# Design review: an antibody Fv against a Ruegeria SPOR domain-containing protein

## The starting design and how it sits

The target is a SPOR domain-containing protein from Ruegeria, and the binder is an antibody Fv, a paired VH and VL. All structures and outcomes here are computed: the direction of every change in binding was predicted by modelling, and none was checked by experiment.

Target sequence: MAETTATAAETTATSNSLSKPFVQVGTFGVEANAKSAAEKIRRNGMDAQVRELKTDDDTVWRVVVGPADSKAQRKAILSDVKDLGFTDAFTASN

Starting design, VH and VL: VH: QVQLVQSGAEVKKPGASVKVSCKASGYTFTKYTMHWVRQAPGQGLEYMGWIDPEDGRTNYAQKFQGRVTMTRDTSISTVYMEVRRLRSDDTAVYYCATSVENLDVWGQGTLVTVSS VL: DIVMTQSPSSLSASVGDRVTITCRASQNIIFQLHWYQHEPGKAPKLLIYAANTLQGGVTSRFSGSGSGTDFTLTISTLQPEDFATYYCLQSDSNPHTFGGGTKVDIK

Here is the predicted structure of the unmutated complex.
Amino acid sequence: MAETTATAAETTATSNSLSKPFVQVGTFGVEANAKSAAEKIRRNGMDAQVRELKTDDDTVWRVVVGPADSKAQRKAILSDVKDLGFTDAFTASN
Amino acid sequence: QVQLVQSGAEVKKPGASVKVSCKASGYTFTKYTMHWVRQAPGQGLEYMGWIDPEDGRTNYAQKFQGRVTMTRDTSISTVYMEVRRLRSDDTAVYYCATSVENLDVWGQGTLVTVSS
Amino acid sequence: DIVMTQSPSSLSASVGDRVTITCRASQNIIFQLHWYQHEPGKAPKLLIYAANTLQGGVTSRFSGSGSGTDFTLTISTLQPEDFATYYCLQSDSNPHTFGGGTKVDIK
Repeated sequence: MAETTATAAETTATSNSLSKPFVQVGTFGVEANAKSAAEKIRRNGMDAQVRELKTDDDTVWRVVVGPADSKAQRKAILSDVKDLGFTDAFTASN
Repeated sequence: QVQLVQSGAEVKKPGASVKVSCKASGYTFTKYTMHWVRQAPGQGLEYMGWIDPEDGRTNYAQKFQGRVTMTRDTSISTVYMEVRRLRSDDTAVYYCATSVENLDVWGQGTLVTVSS
Repeated sequence: DIVMTQSPSSLSASVGDRVTITCRASQNIIFQLHWYQHEPGKAPKLLIYAANTLQGGVTSRFSGSGSGTDFTLTISTLQPEDFATYYCLQSDSNPHTFGGGTKVDIK
């Protein structure tokens, strides 16, 4: 089966461990903005998380969706996030 | 080094079409959305739309629906923006732009002049 | 489409002045508002994203504030290189839309 062959190659790399299973929606300098973004995404049926990230002297908040279970799910999440106005979203490892 | 290089200036007659290219380098082309923005002489910036290079999905501003087509060729990391049925008020500098993990990157701009 | 109304459309100021530019959205865009600087002959330059976050490499003389429908860009101490046109852009809804711009000229 063509799906089995692609799934076997993808299963070795993707279904057992996607290297970038998350969609990063954005990075926000204000926690309230990150929470608002996450809420917008949750109202549209996706599980968003707000994660604090300390860099040098700054704190930023990342909004991520995932982890996705497959490349197909990750693509659907990315597409939906872009349709909500977060057009610069991208796939991320965590 | 992340770079967007656009095709050169064009002079067209009303009713013609123009296709501007934007070649990306220095990043994973299919990972990041490409935006198109224009500025007519003496006017403000005008958002035209975006293309997702991964699958070719597009979103166009209402003003450009039916006249603008964005496409890409992933084999040469290039996005194209075509405006059909050109009018004199399509005279503008056209920019492609992307954000690579918060790095703001713009092409150099392409002047399209529409005159009879 | 969301209409972005900038005020003023132009202003004259001197080096050293504090400059404030406002942008109002026709509907709630939460924080999805970005500020660009544009000089003729150059590509636009992102200054502030997500209402209040300074873009990397941009001088801290620029700051942004606001949420919902009303947003402000502030230049704390105007410098010669800051004479340009400034635009807000909303990304809450497709299509994204720019404000009409604010030209900052030498007094």

Residues are numbered sequentially along each chain shown. Binder residues carry the prefix H: or L:, and target residues are written without one.

In the starting model, the heavy chain covered a helical stretch containing K75, S79, K82 and D83, along with the nearby T87, D88 and F90. H:D52 formed a salt bridge with K82, H:D55 with K75, and H:R57 with D83. H:T33 hydrogen-bonded to K82 and to the backbone of T87, H:H35 hydrogen-bonded to D88, and H:W50 lay against K82 and T87. H:K31, H:Y32 and H:E101 gathered around F90, with K20 close to H:K31.

The light chain covered another helical stretch. L:F31 rested on F28, N33, S36 and A37, while L:A50 and L:N52 hydrogen-bonded to N33. L:Q32 and L:D92 both engaged K40, L:N94 reached the backbone of D83, and L:H96 sat against T87. This design was the first baseline.

## CDR-L1 and CDR-L3 beside the N33–K40 helix

The first mutant carried L:F31N, a substitution in CDR-L1. It was expected to be a weaker binder, so the baseline stayed. L:F31 had spread over F28, N33, S36 and A37, whereas L:N31 touched only F28 and N33. The likely reason is that a small polar side chain replaces a large aromatic one on a partly greasy surface.

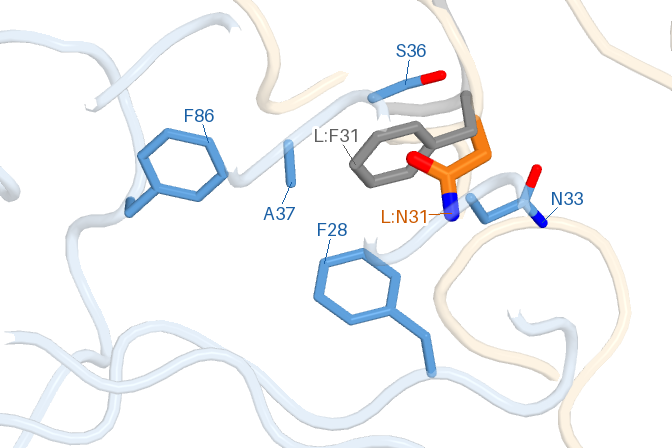
Close-up of L:F31N with the old side chain in gray, the new one in orange and target residues F28, N33, S36, A37 and F86 in blue. In every panel, a dashed line is a polar contact in that particular model; a bond that most other predictions lack is treated as absent in the text.

Next came H:S99T/L:Y49S/L:D92I, which touched CDR-H3, a light-chain framework position and CDR-L3. This mutant underperformed the baseline in silico and was set aside. H:T99 stayed against D88 and added a hydrogen bond to it. L:S49 lost a marginal contact with T27. L:I92 kept the hydrogen bond from its own backbone to K40 but lost the salt bridge, since isoleucine carries no charge. That loss may have contributed, but the three substitutions were not separated.

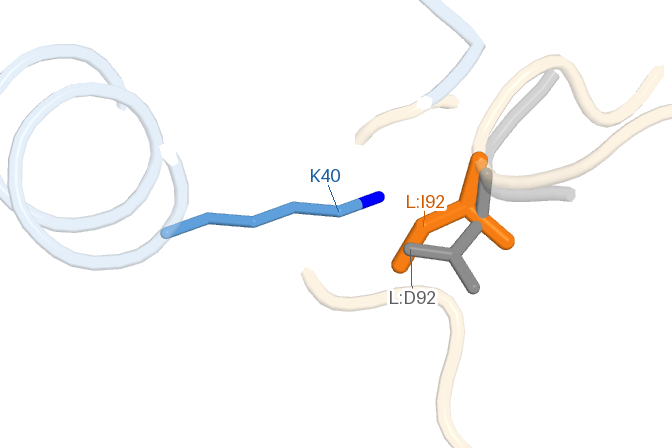
Close-up of L:D92I beside target residue K40.

## CDR-H3 and the edges of the paratope

H:D104M replaced an acid near the end of CDR-H3 with a larger, uncharged side chain. The mutant ranked higher than the baseline and took its place. Neither H:D104 nor H:M104 had a steady target contact, so direct contacts do not explain the predicted gain. Small shifts appeared elsewhere: the hydrogen bond to D88 passed from H:H35 to H:S99, H:H35 moved against T87, and H:K31 was no longer close to K20.

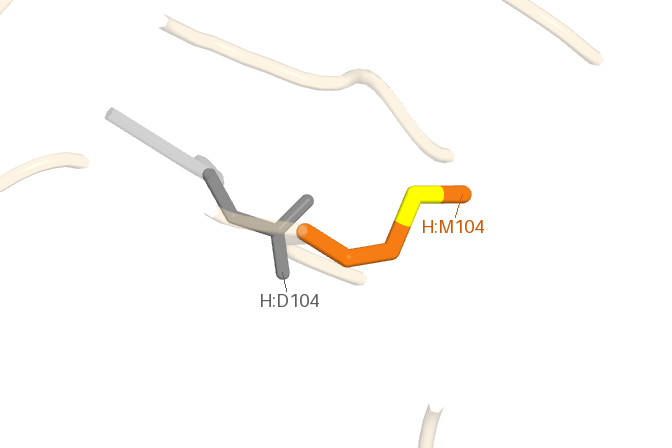
Close-up of H:D104M, where no target residue lies close enough to be drawn.

The following mutant combined H:R57K in CDR-H2, H:N102G in CDR-H3 and L:I30D in CDR-L1. It was expected to be a stronger binder and became the new baseline. H:K57 kept the salt bridge with D83 and a hydrogen bond to S79, though it lost the extra bond H:R57 had made to the S79 backbone. H:G102 gave up a hydrogen bond to the backbone of T27, and L:D30 gave up packing against S36 and K40. On contacts alone this looks like a net loss, so the predicted gain is not accounted for. An acid in the neighborhood of K40 might help through charge, but no mutant tested that substitution by itself.

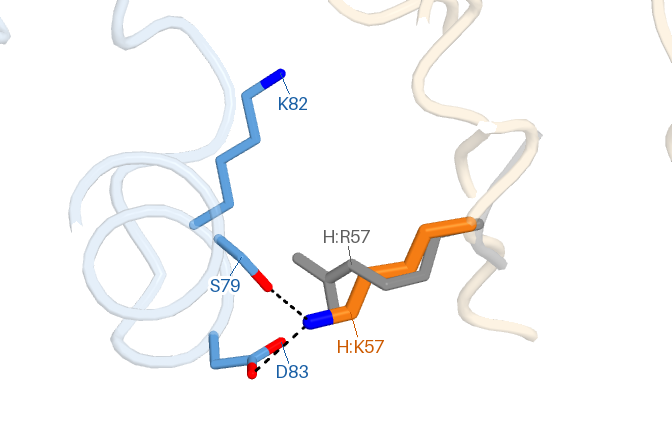
Close-up of H:R57K with target residues S79, K82 and D83.

H:L103F then enlarged a hydrophobic side chain in CDR-H3. The result was a predicted loss, and the baseline did not change. Neither H:L103 nor H:F103 made a steady contact with the target, so the interface offers no explanation.

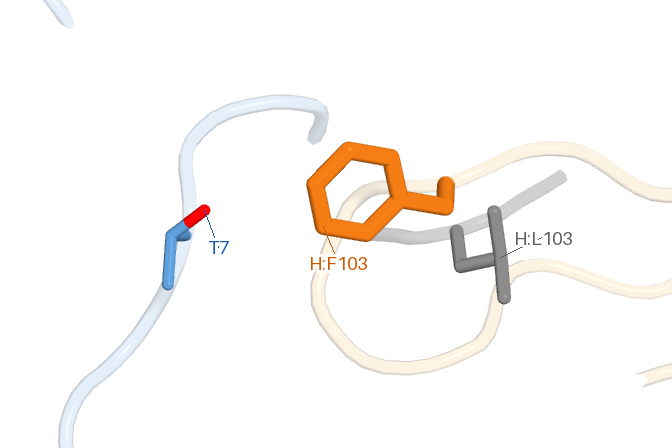
Close-up of H:L103F with target residue T7.

## CDR-H2 and CDR-H1 over the charged surface

H:Y32F/H:K57L/L:T53Q changed CDR-H1, CDR-H2 and CDR-L2 together. This mutant ranked far lower than the baseline, which was kept. H:F32 still packed on F90. L:Q53 even gained contacts, with hydrogen bonds to N33 and to the backbone of V30 where L:T53 had made only marginal ones. At H:57, however, leucine lost both the salt bridge with D83 and the hydrogen bond to S79, and L:N94 lost its bond to the backbone of D83. The missing positive charge opposite D83 is the plainest candidate for the large predicted loss, though the three changes were never tried apart.

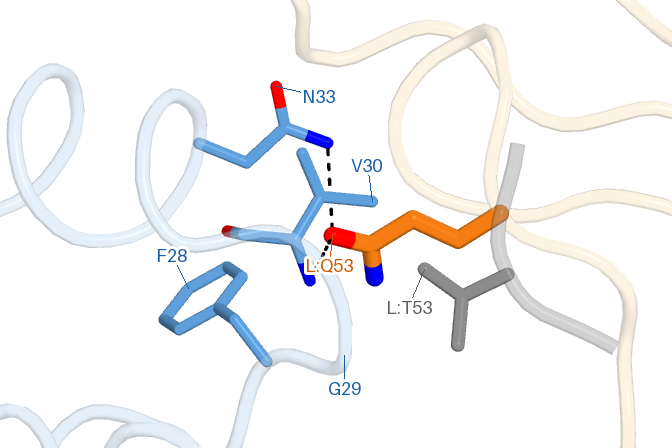
Close-up of L:T53Q with target residues F28, G29, V30 and N33.

H:K31D reversed the charge at a CDR-H1 position next to K20. It outperformed the baseline in silico and was carried forward. H:K31 had packed on F90 while its positive charge sat near that of K20; H:D31 gave up the packing and formed a salt bridge with K20 instead. Trading repulsion for attraction is a sound reading of the predicted gain. H:D52 and H:E54 also picked up salt bridges with K75 in this model.

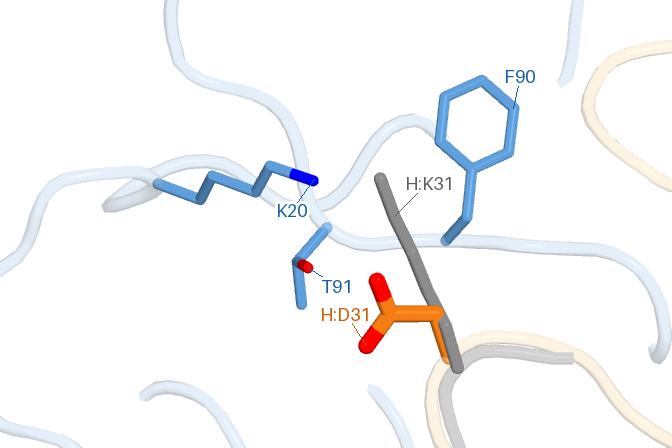
Close-up of H:K31D with target residues K20, F90 and T91.

## The light chain around K40 and N33

L:D92Q removed the charge from CDR-L3 while keeping a polar side chain. The mutant was predicted to bind about as well as the baseline, which stayed in place. The salt bridge with K40 disappeared, as did the contacts of neighboring L:Q32 with K40 and F86, but the hydrogen bond from the backbone of residue 92 to K40 survived. The L:D92 salt bridge therefore seems to add little that glutamine cannot replace.

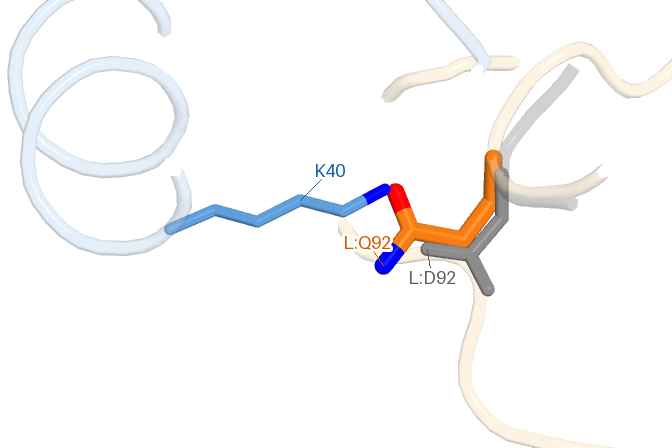
Close-up of L:D92Q beside target residue K40.

H:D31N/L:F31L/L:D92T altered CDR-H1, CDR-L1 and CDR-L3. It was expected to be a much weaker binder, and the baseline held. H:N31 lost the salt bridge with K20 and kept only marginal contacts. L:L31 touched N33 alone, no longer reaching F28, S36 or A37. L:T92 kept the backbone hydrogen bond to K40 and added one from its side chain. Loss of the acid facing K20 probably contributed, but the shares of the three substitutions cannot be told apart.

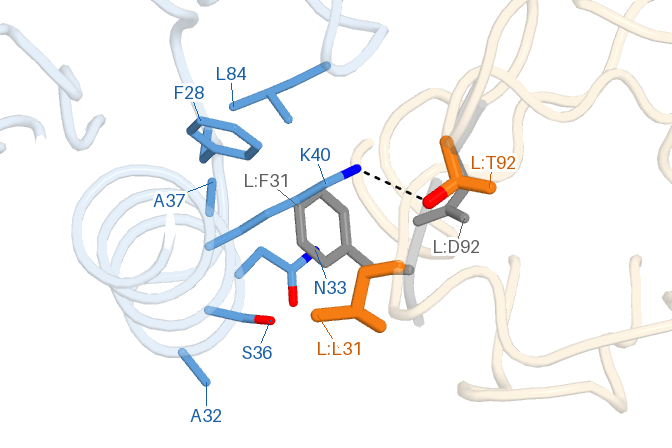
Close-up of L:F31L and L:D92T with target residues F28, A32, N33, S36, A37, K40 and L84.

H:Y32W/L:F31P/L:Y49E paired a larger aromatic in CDR-H1 with two light-chain changes. It fell far below the baseline in the predicted ranking and was dropped. H:W32 still packed on F90, so that contact shows no obvious fault. L:P31 kept F28 and N33 but lost S36 and A37, and L:E49 made only a marginal contact with T27. The smaller, non-aromatic proline may have cost some packing, yet the combination leaves the cause open.

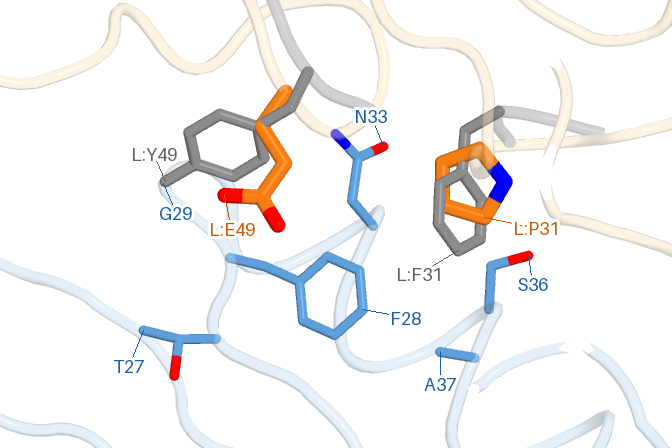
Close-up of L:F31P and L:Y49E with target residues T27, F28, G29, N33, S36 and A37.

L:F31I put a branched aliphatic side chain at the same CDR-L1 position, on its own. No clear change in binding was predicted, and the baseline was retained. L:I31 packed only on N33, while L:Y49 gained a hydrogen bond to the backbone of T27 and L:H96 lost one to the backbone of G85. Set beside L:F31N, this suggests that hydrophobic character matters more here than the number of residues touched.

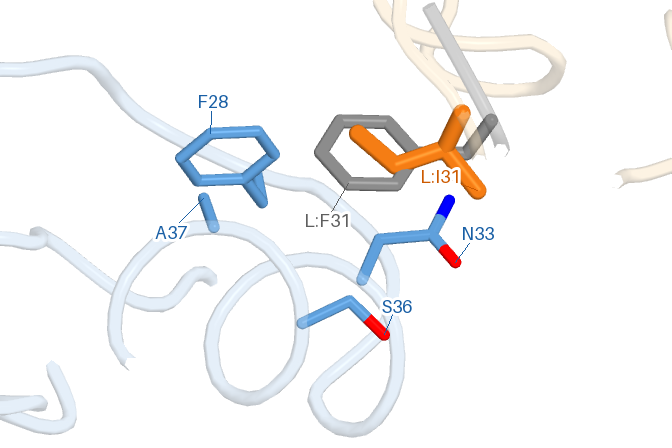
Close-up of L:F31I with target residues F28, N33, S36 and A37.

## H:T33 and its surroundings

H:T33N/H:E101R/L:N94I changed CDR-H1, CDR-H3 and CDR-L3. This mutant ranked lower than the baseline and was not adopted. H:N33 kept its hydrogen bonds to K82 and the backbone of T87, exchanging packing on T87 for packing on K82. H:R101 still lay against F90. L:I94 packed on D83 but could not replace the side-chain hydrogen bonds that L:N94 had made to the backbone of K82 and D83. That is a reasonable partial explanation, with the other two substitutions still in play.

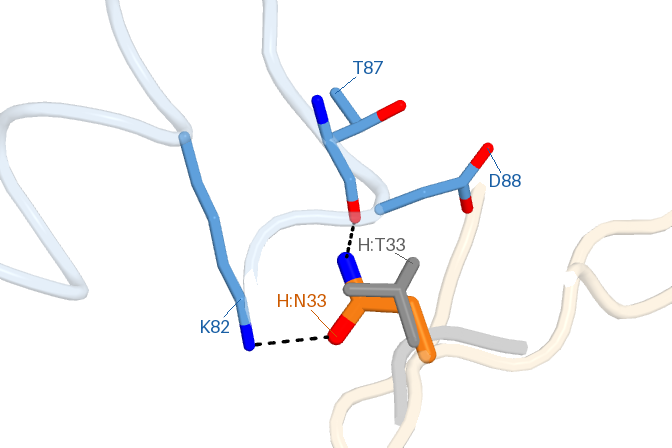
Close-up of H:T33N with target residues K82, T87 and D88.

H:T33S made a smaller change at the same position, keeping the hydroxyl and removing a methyl group. Its predicted binding was level with the baseline, which remained. Both hydrogen bonds, to K82 and to the backbone of T87, were preserved, and only the packing on T87 was lost. The hydroxyl appears to matter more than the methyl.

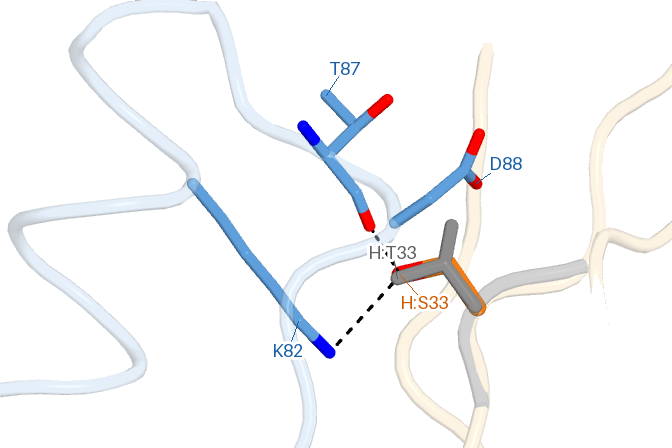
Close-up of H:T33S with target residues K82, T87 and D88.

H:E101Q neutralized an acid in CDR-H3 with almost no change in size. The prediction showed no meaningful difference, and the baseline stood. Both side chains packed on F90, which suggests that the negative charge is not essential here.

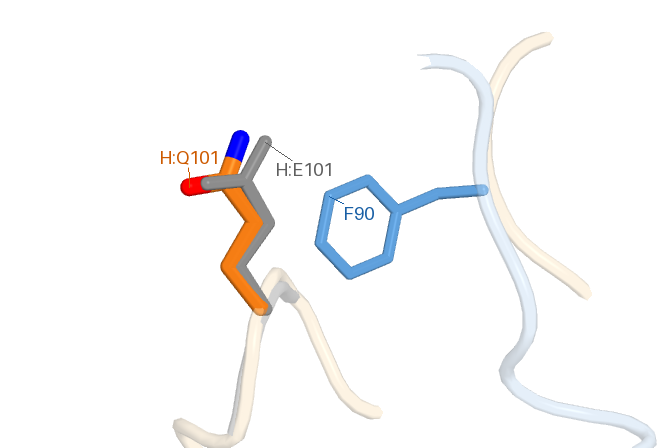
Close-up of H:E101Q beside target residue F90.

H:T33N/L:F31L/L:N52D combined changes in CDR-H1, CDR-L1 and CDR-L2. A large predicted loss followed, and the baseline was kept. The model did not settle on a reliable placement for this mutant, so its new contacts cannot be read. In the baseline, these positions had bonded to K82 and T87, covered the F28 to A37 patch, and hydrogen-bonded to N33. Which change did the damage is unknown.

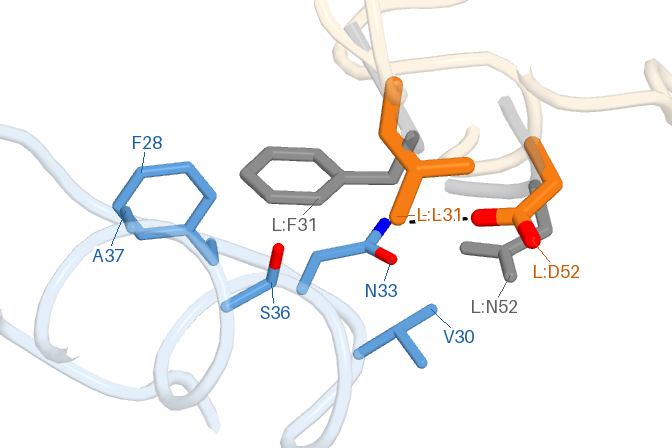
Close-up of L:F31L and L:N52D with target residues F28, V30, N33, S36 and A37.

## The resulting design

The best design overall was the baseline established by H:K31D. Relative to the start it carried H:K31D, H:R57K, H:N102G, H:D104M and L:I30D, and it was predicted to be a far stronger binder, with a confidently modelled interface.

Final design, VH and VL: VH: QVQLVQSGAEVKKPGASVKVSCKASGYTFTDYTMHWVRQAPGQGLEYMGWIDPEDGKTNYAQKFQGRVTMTRDTSISTVYMEVRRLRSDDTAVYYCATSVEGLMVWGQGTLVTVSS VL: DIVMTQSPSSLSASVGDRVTITCRASQNIDFQLHWYQHEPGKAPKLLIYAANTLQGGVTSRFSGSGSGTDFTLTISTLQPEDFATYYCLQSDSNPHTFGGGTKVDIK

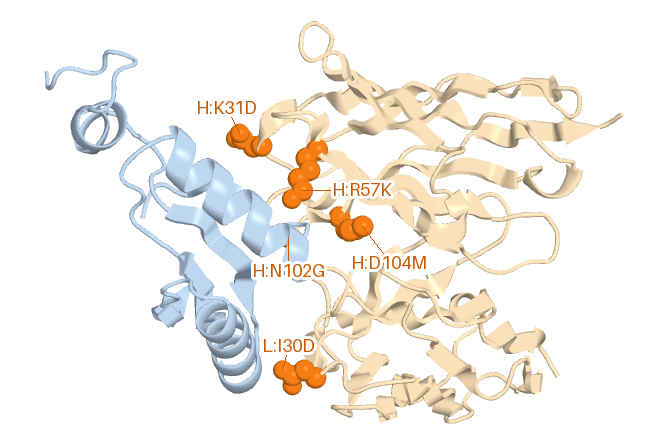
The whole final complex, with the target in pale blue, the binder in pale orange and the side chains that differ from the start as orange spheres.

## What this target wants from a binder

The predictions favor matching the target's charges. K20, K75 and K82 face the heavy chain, and acids at H:31, H:52, H:54 and H:55 answer them. Only H:31 was tested: aspartate outranked lysine there, and asparagine appeared only in a much weaker combination. At H:57, a positive side chain that reaches D83 and S79 is the safer choice. Lysine served in an improved design, while leucine belonged to a poor one, though neither was tested alone.

At L:31, a hydrophobic side chain is favored over the F28 and N33 patch. Phenylalanine and isoleucine looked equivalent, asparagine was worse, and leucine and proline remain uncertain because they came only in combinations. At H:33, a small hydroxyl side chain suits K82 and T87; threonine and serine ranked alike, and asparagine appeared only in weaker combinations. An aromatic at H:32 lies against F90, but its alternatives were never isolated.

Some positions look more forgiving. Glutamine can stand in for the acid at L:92 or H:101, although isoleucine and threonine at L:92 and arginine at H:101 came only in weaker combinations. Keeping asparagine at L:94 and L:52 preserves hydrogen bonds to the target, but this too rests on combined changes. In CDR-H3, methionine at H:104 was favored and phenylalanine at H:103 was not, for reasons the contacts do not reveal.

The main things to avoid are a positive charge facing K20, loss of the positive charge facing D83, and a small polar side chain at L:31.